# Designing a minibinder for phosphoribosylglycinamide formyltransferase

The target is phosphoribosylglycinamide formyltransferase from Micromonospora.

Target sequence: MPHPIMFDEADPVLGRVRTLALAFPDAAEKVSHGRPAFFTTKVFAYYGGSVKVDGVYHQHDQSVMVLVDPEERAALLTEERCFVPAYLGASGWVGVDLTDDTSWDEVGELLDASYRLTAGARRIARLDARRP

Starting binder: MARSFREALRRMRRAVERVRDEIERALEANGRIARELRRELRRQLRILRGRIVVALEAVRAAGDSDDDDEVLRRLRRDYIRILRLLQEVRREID

Modelled complex:
Amino acid sequence: MPHPIMFDEADPVLGRVRTLALAFPDAAEKVSHGRPAFFTTKVFAYYGGSVKVDGVYHQHDQSVMVLVDPEERAALLTEERCFVPAYLGASGWVGVDLTDDTSWDEVGELLDASYRLTAGARRIARLDARRP
Amino acid sequence: MARSFREALRRMRRAVERVRDEIERALEANGRIARELRRELRRQLRILRGRIVVALEAVRAAGDSDDDDEVLRRLRRDYIRILRLLQEVRREID
Repeated sequence: MPHPIMFDEADPVLGRVRTLALAFPDAAEKVSHGRPAFFTTKVFAYYGGSVKVDGVYHQHDQSVMVLVDPEERAALLTEERCFVPAYLGASGWVGVDLTDDTSWDEVGELLDASYRLTAGARRIARLDARRP
Repeated sequence: MARSFREALRRMRRAVERVRDEIERALEANGRIARELRRELRRQLRILRGRIVVALEAVRAAGDSDDDDEVLRRLRRDYIRILRLLQEVRREID
């Protein structure tokens, strides 16, 4: 059974994540398991995710999921805004809730870190040539 | 004792969180700070705070360990390194 769509196209938080994620070289968007996913050859970010607690799924509809190195992931998971996403947690992913207190400069840095783990050396070189 | 070590960790966590909050405000307000400096500073603050939280959880679960002083020394060295990075950030703002 296909996944139902789990996001609103008019969600302004999605709009901000989308703007940041699609600025990376070759980045594109698709729907994966009912939620936006941002990818090149591999996905480097999802918008929205879930947490499984005592067999029950809790939806974090306004969140960004990123891949981070294990040391930084462990550190992020000590913060209340961060969660282990269902299905993807074992693969090194972390979810970050997005609220009125969110630093969007920080979200950009998290997306950059995830992109660098997934996009390959050629794309990273193109990214570095753009930035000072 | 465990109580003394735990309190030193709590004080250090509070200090690190204050520095993090100050730096986040400065980074948000100033887009000129070099990307590598921003990234390194955020990363180091996260890792240090996270290590303090993990150490506090370990003390709650098991009490003192034989290497409490060495843990605290390592955390202090990392904190001093962060203060040096913060000085670089302040120079970039000024």

All structures and binding effects described here come from computation, and none from measurement.

## The binder's second helix

What does Arg38Ala do to the starting binder? The mutant is predicted to bind far worse. Arg38 forms salt bridges with the target's Asp105 and Glu109, which alanine cannot replace, and the binder's Arg35 also loses its bridge to Asp112. The starting design remains the current lead.

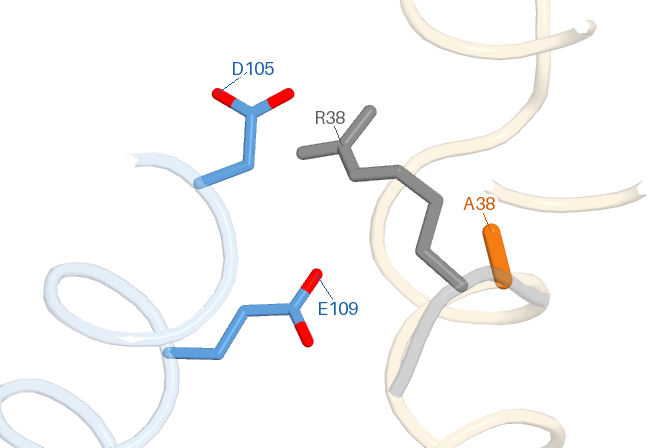
Arg38Ala beside Asp105 and Glu109, with the old side chain gray, the new one orange and target residues blue. Dashes in these pictures mark polar contacts in a single prediction; the text goes by what most predictions agree on, which may be fewer bonds.

How does Val53His fare, farther along the helix? Predicted binding is worse. Histidine lies against the target's Thr78 as valine does, but the binder's Arg38 loses its bridge to Asp105. The larger ring may shift how the helix sits.

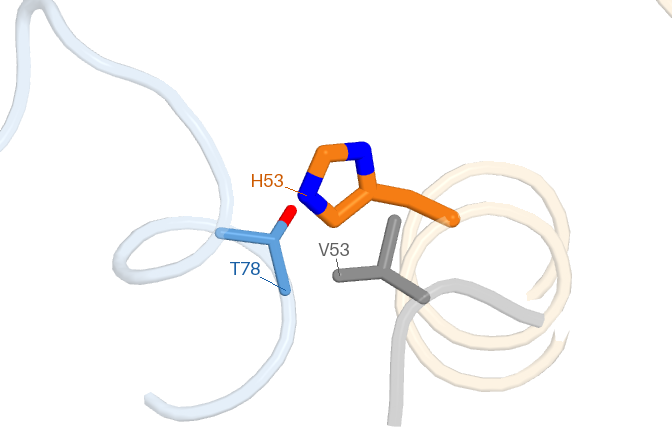
Val53His with the target's Thr78.

What about Arg35Phe/Arg39Lys/Ile47Val? This mutant is predicted to bind better and becomes the current lead. Arg35 pairs with the target's Asp112 but sits near its positive Arg116 and Arg131; phenylalanine instead rests on Glu109, Asp112 and Arg131. Lys39 bridges to Asp112, where Arg39 only grazed the surface, and Val47 keeps the contact with Glu71. Dividing packing and charge pairing between neighbors plausibly helps, though no replacement is tested alone.

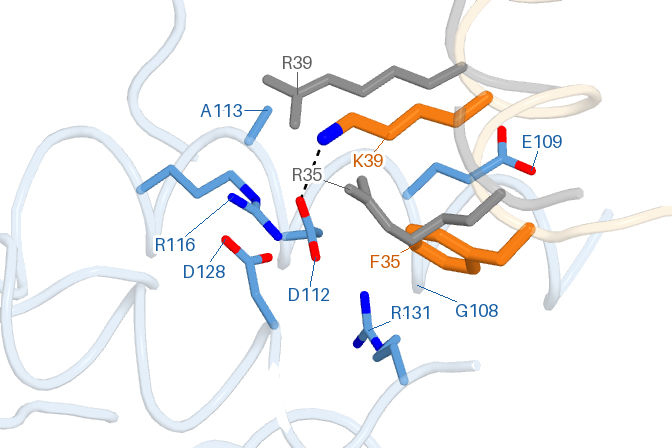
Arg35Phe/Arg39Lys amid the target's Glu109, Asp112, Arg116 and Arg131.

And Glu36Thr/Arg43Leu/Arg46Pro? Binding is predicted to be far worse, with no reliable placement on the target. Glu36 has little contact in the lead, but Arg43 bridges to the target's Asp69, Glu71 and Glu72, and Arg46 to Glu72 and Glu106. Losing those charges is a likely cause, as is putting proline inside a helix.

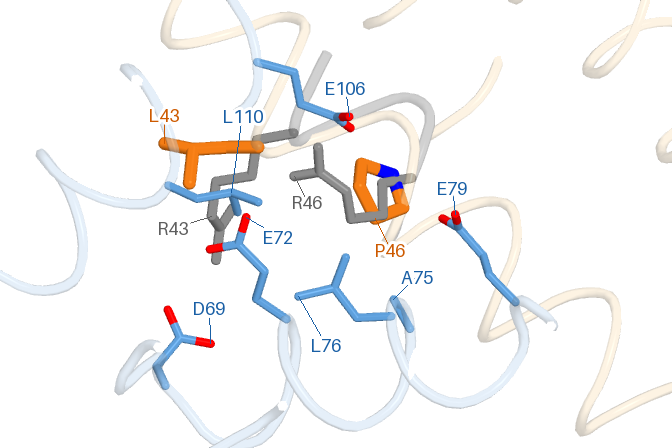
Arg43Leu/Arg46Pro overlaid on the earlier pose, near the target's Asp69, Glu72 and Glu106.

What happens with Arg38Ala/Val54Ile? The pair is predicted to bind better and is carried forward. Ala38 gives up the bridges to the target's Asp105 and Glu109, while the longer Ile54 settles against Thr78, which valine only brushes. Why is a previously costly replacement now tolerated? Perhaps Phe35 and Lys39 secure that region, or Ile54 compensates; these mutants cannot separate the explanations.

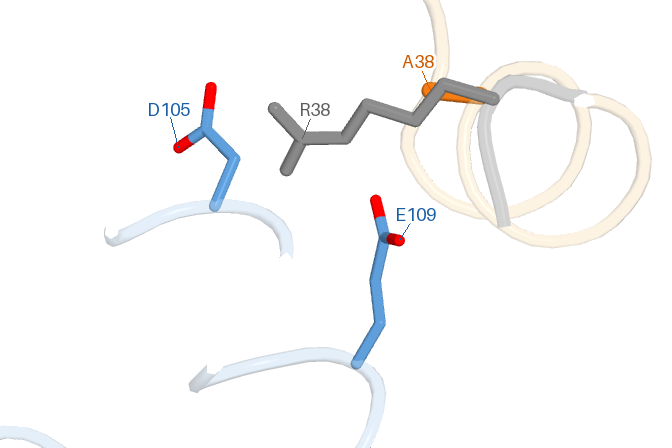
Arg38Ala with the target's Asp105 and Glu109.

## The first helix and the central contacts

Does Glu24His, on the first helix, make a difference? Predicted binding is about the same, so the lead stands. Histidine makes fuller contact with the target's Ser103, and the binder's Glu28 gains a hydrogen bond there, but also approaches the like-charged Asp105. These effects may cancel or simply be small.

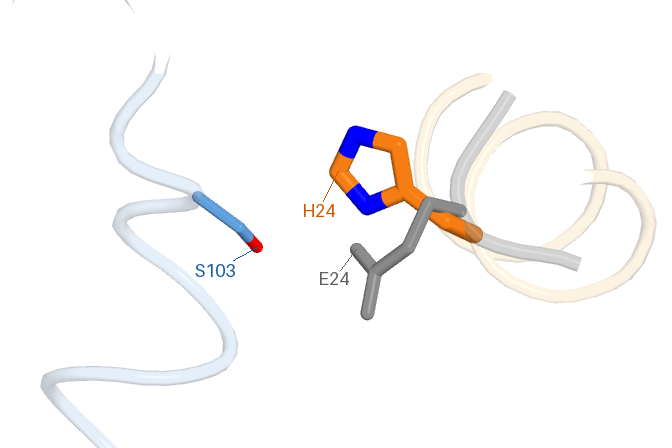
Glu24His next to the target's Ser103.

What follows from Arg42His/Arg46Gln/Arg49Tyr? The mutant is predicted to bind far worse, and its position on the target is uncertain. In the lead, Arg42 bridges to the target's Glu109, Arg46 bridges to Glu72 and Glu106, and Arg49 hydrogen-bonds to Thr78. Largely neutral side chains probably serve this acidic surface poorly, though the blame cannot be divided.

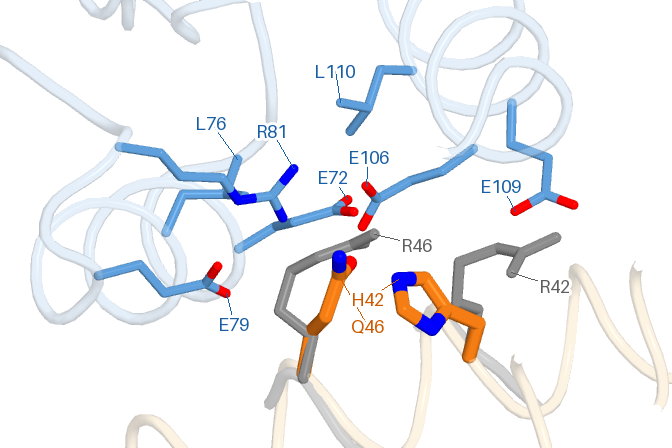
Arg42His/Arg46Gln overlaid on the earlier pose, facing the target's Glu72, Glu106 and Glu109.

How about Gly50Ile? Predicted binding is far worse, and no dependable complex emerges. Gly50 makes only glancing contact with the target's Ala75 and Thr78. That may reflect a close approach of the helix, with no room for a branched side chain.

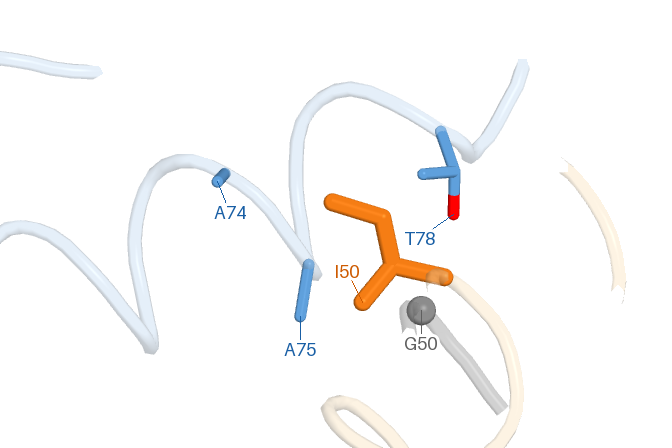
Gly50Ile by the target's Ala74, Ala75 and Thr78.

## Position 39 and its neighbors

Where does Leu27His/Lys39Tyr/Gly50Lys take us? It is predicted to bind far worse, without a trustworthy binding arrangement. Leu27 has no lasting target contact, but tyrosine cannot reproduce the Lys39 bridge to the target's Asp112, and lysine adds bulk at position 50. Either could be enough.

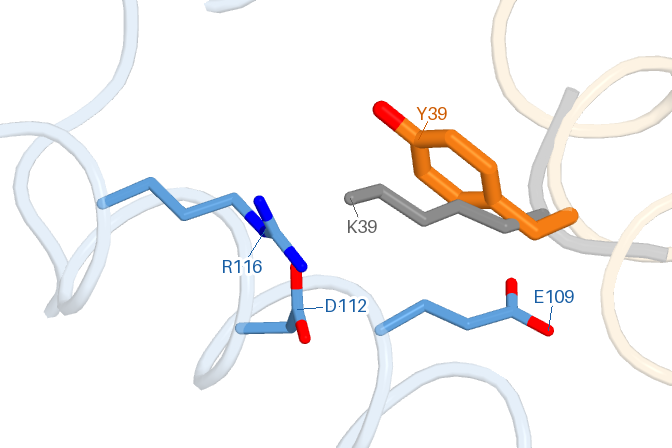
Lys39Tyr overlaid on the earlier pose, with the target's Glu109, Asp112 and Arg116.

What is the effect of Ala38Gly/Lys39Thr? The prediction is far worse binding. Thr39 hydrogen-bonds to the target's Glu109, but the bridge to Asp112 disappears, and the binder's Phe35 comes away from both residues. Gly38 loses alanine's faint contact and may also loosen the helix.

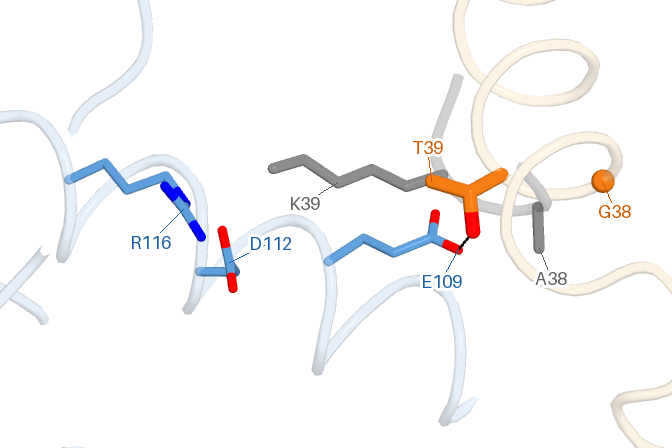
Ala38Gly/Lys39Thr near the target's Glu109, Asp112 and Arg116.

What if Lys39Arg/Val47Ile/Ile54Val restores some starting residues? This mutant is predicted to bind worse. Arg39 bridges to the target's Glu72 instead of Asp112, Ile47 still meets Glu71, and Val54 mostly withdraws from Thr78. The changed pairing and thinner packing are both plausible costs.

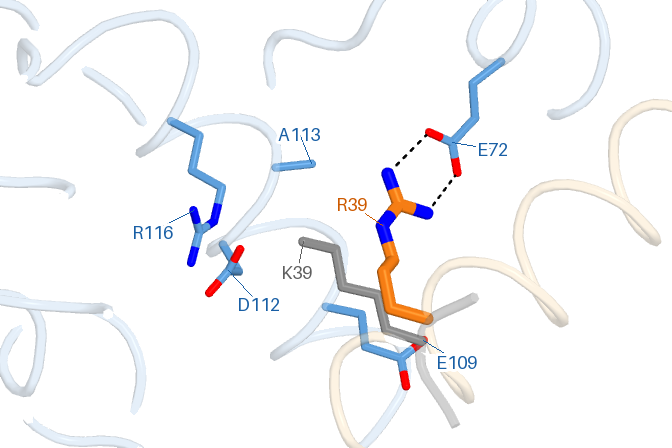
Lys39Arg with the target's Glu72, Glu109 and Asp112.

And Glu24Thr/Lys39Arg/Val47Gln? Far worse binding is predicted. This time Arg39 keeps the bridge to the target's Asp112, but it lies near Arg131 as well as Arg116, and the binder's Phe35 loses its hold on Glu109 and Asp112. Gln47 leaves Glu71 to hydrogen-bond with Asp69, while Thr24 drops a marginal contact with Ser103. Keeping the charge at 39 appears insufficient when the surrounding fit changes.

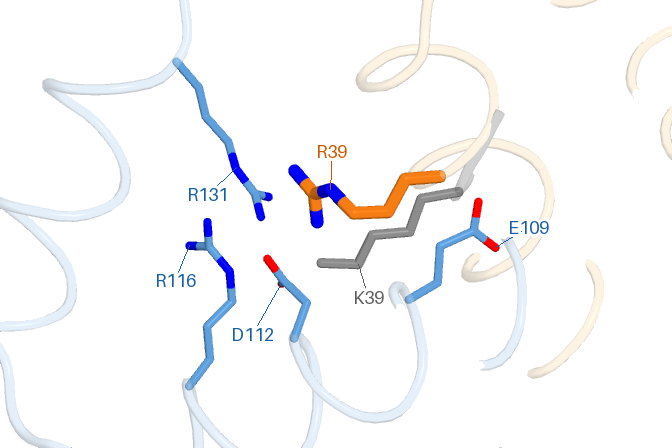
Lys39Arg among the target's Glu109, Asp112, Arg116 and Arg131.

## The two ends of the interface

How does Phe35Leu/Arg51Glu/Ile54Ala perform? It is predicted to bind far worse, with no convincing docked structure. The replacements shrink the side chains that cover the target's Glu109, Asp112 and Arg131 at one end and Thr78 at the other. Glu51 also puts a negative charge near the target's Glu71. Any of these might contribute.

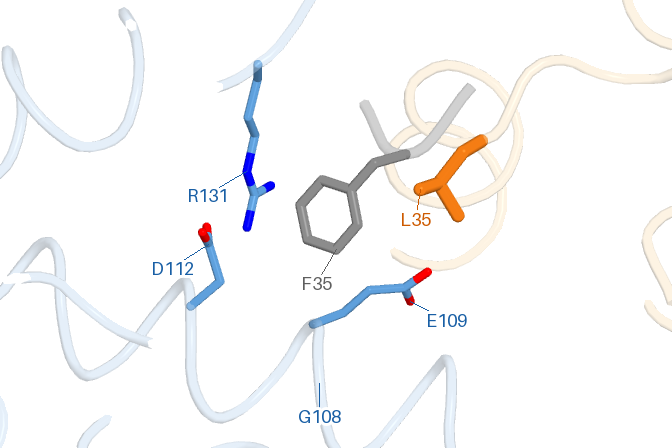
Phe35Leu beside the target's Glu109, Asp112 and Arg131.

What comes of Phe35Gln/Lys39Asn/Val53Asn? Predicted binding is far worse, and the binder's placement is unresolved. Neutral amides replace the aromatic ring, the lysine paired with the target's Asp112, and the valine on Thr78. They probably supply neither the nonpolar surface nor the charge of the originals.

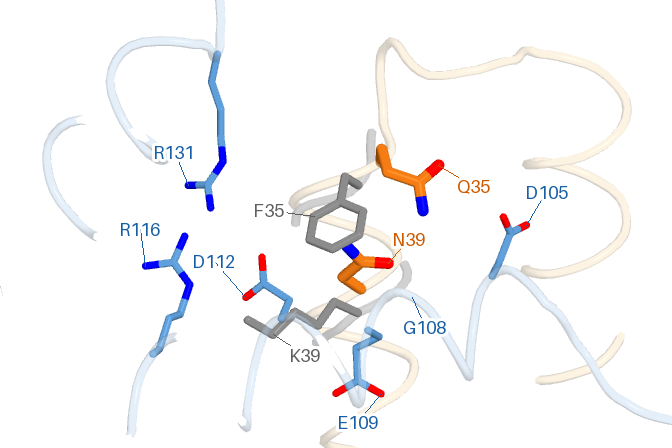
Phe35Gln/Lys39Asn with the target's Glu109, Asp112, Arg116 and Arg131.

What does a single methyl group do in Gly50Ala? The mutant is predicted to bind worse. Alanine gains contact with the target's Ala75 and Thr78, but the binder's Val53 lifts off Thr78. Together with the larger loss for isoleucine, this suggests that a side chain here props the surfaces apart.

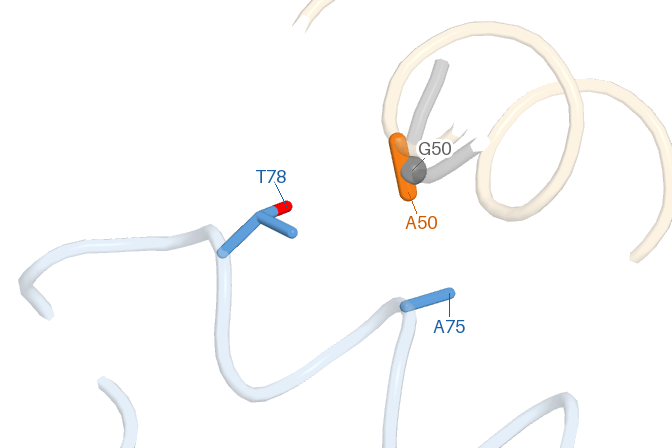
Gly50Ala against the target's Ala75 and Thr78.

## Around the interface

Does reversing a charge with Glu24Lys matter? The predicted binding is essentially unchanged, and the replacement is not kept. Lysine trades a slight touch on the target's Ser103 for a hydrogen bond to the backbone of Asp101. As with histidine, a new contact here seems to count for little.

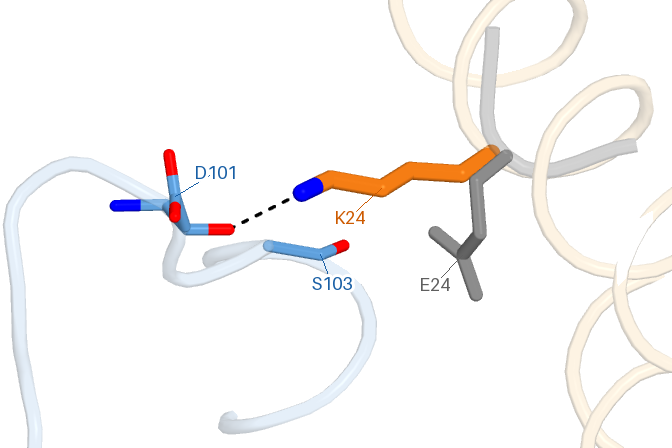
Glu24Lys near the target's Asp101 and Ser103.

What about the isomer swap Leu45Ile? This mutant is predicted to bind better and becomes the current lead. Neither side chain keeps contact with the target, so the contacts do not explain the gain. An effect on the binder's own packing is possible.

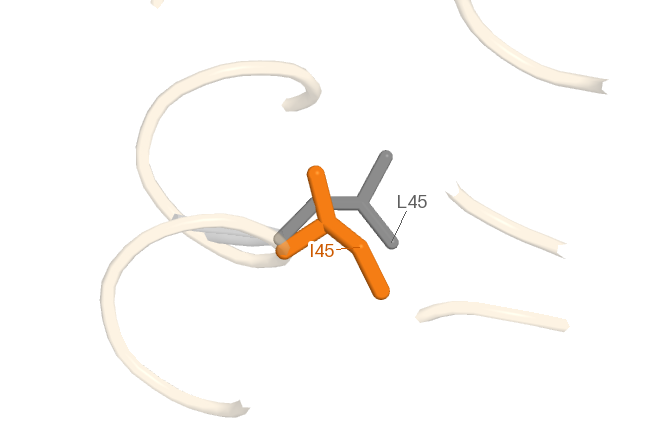
Leu45Ile, with no target residue close enough to draw.

How does Glu57Arg compare? It is predicted to bind about as well as the lead and is left out. Glutamate has no persistent target contact, and arginine only skims the target's Thr78, with no salt bridge to show for its charge.

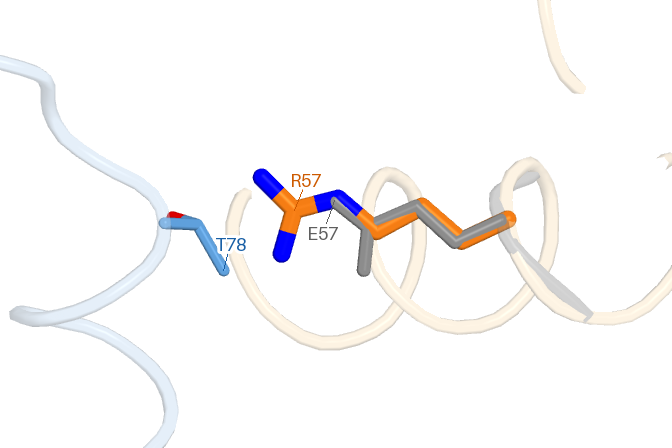
Glu57Arg with the target's Thr78.

And Arg32His, in the binder's loop? Predicted binding stays much the same, and the lead is retained. Neither residue engages the target steadily, which fits the lack of effect.

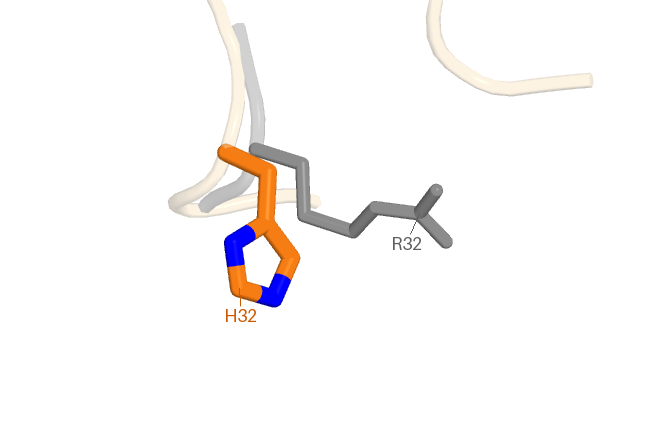
Arg32His, with no target residue in drawing range.

## What the target wants

The best design carries Arg35Phe/Arg38Ala/Arg39Lys/Leu45Ile/Ile47Val/Val54Ile. It is predicted to bind far better than the start, with a confidently modelled interface.

Final binder: MARSFREALRRMRRAVERVRDEIERALEANGRIAFELAKELRRQIRVLRGRIVIALEAVRAAGDSDDDDEVLRRLRRDYIRILRLLQEVRREID

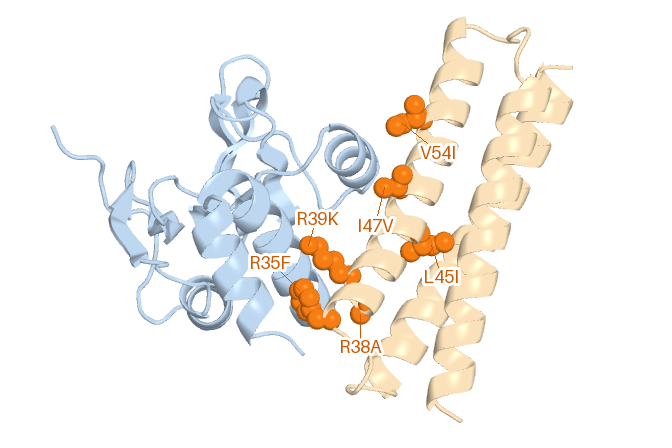
The final complex, with the target pale blue, the binder pale orange and the side chains that differ from the start as orange spheres.

The predictions favor one helix presenting long, positive side chains to an acidic surface. The binder's Lys39 pairs with the target's Asp112, Arg42 with Glu109, Arg43 with Asp69 and Glu72, Arg46 with Glu72 and Glu106, and Arg51 with Glu71. Arg49 adds a hydrogen bond to Thr78. Where the target turns positive, at Arg116 and Arg131, the binder answers with Glu36.

They also favor nonpolar packing at each end: aromatic Phe35 over the target's Glu109, Asp112 and Arg131, and branched Val53 and Ile54 on Thr78. In between, compact Val47 meets Glu71, and position 50 does best as glycine. Isoleucine is preferred at 45 without touching the target, and the need for arginine at 38 depends on the rest of the design.

The predictions argue against bulk at 50, histidine at 53, stripping the central arginines and giving up the Phe35 and Lys39 pairing, although the last two lessons rest on combined replacements. The single replacements tried at 24, 32 and 57 offer no predicted gain.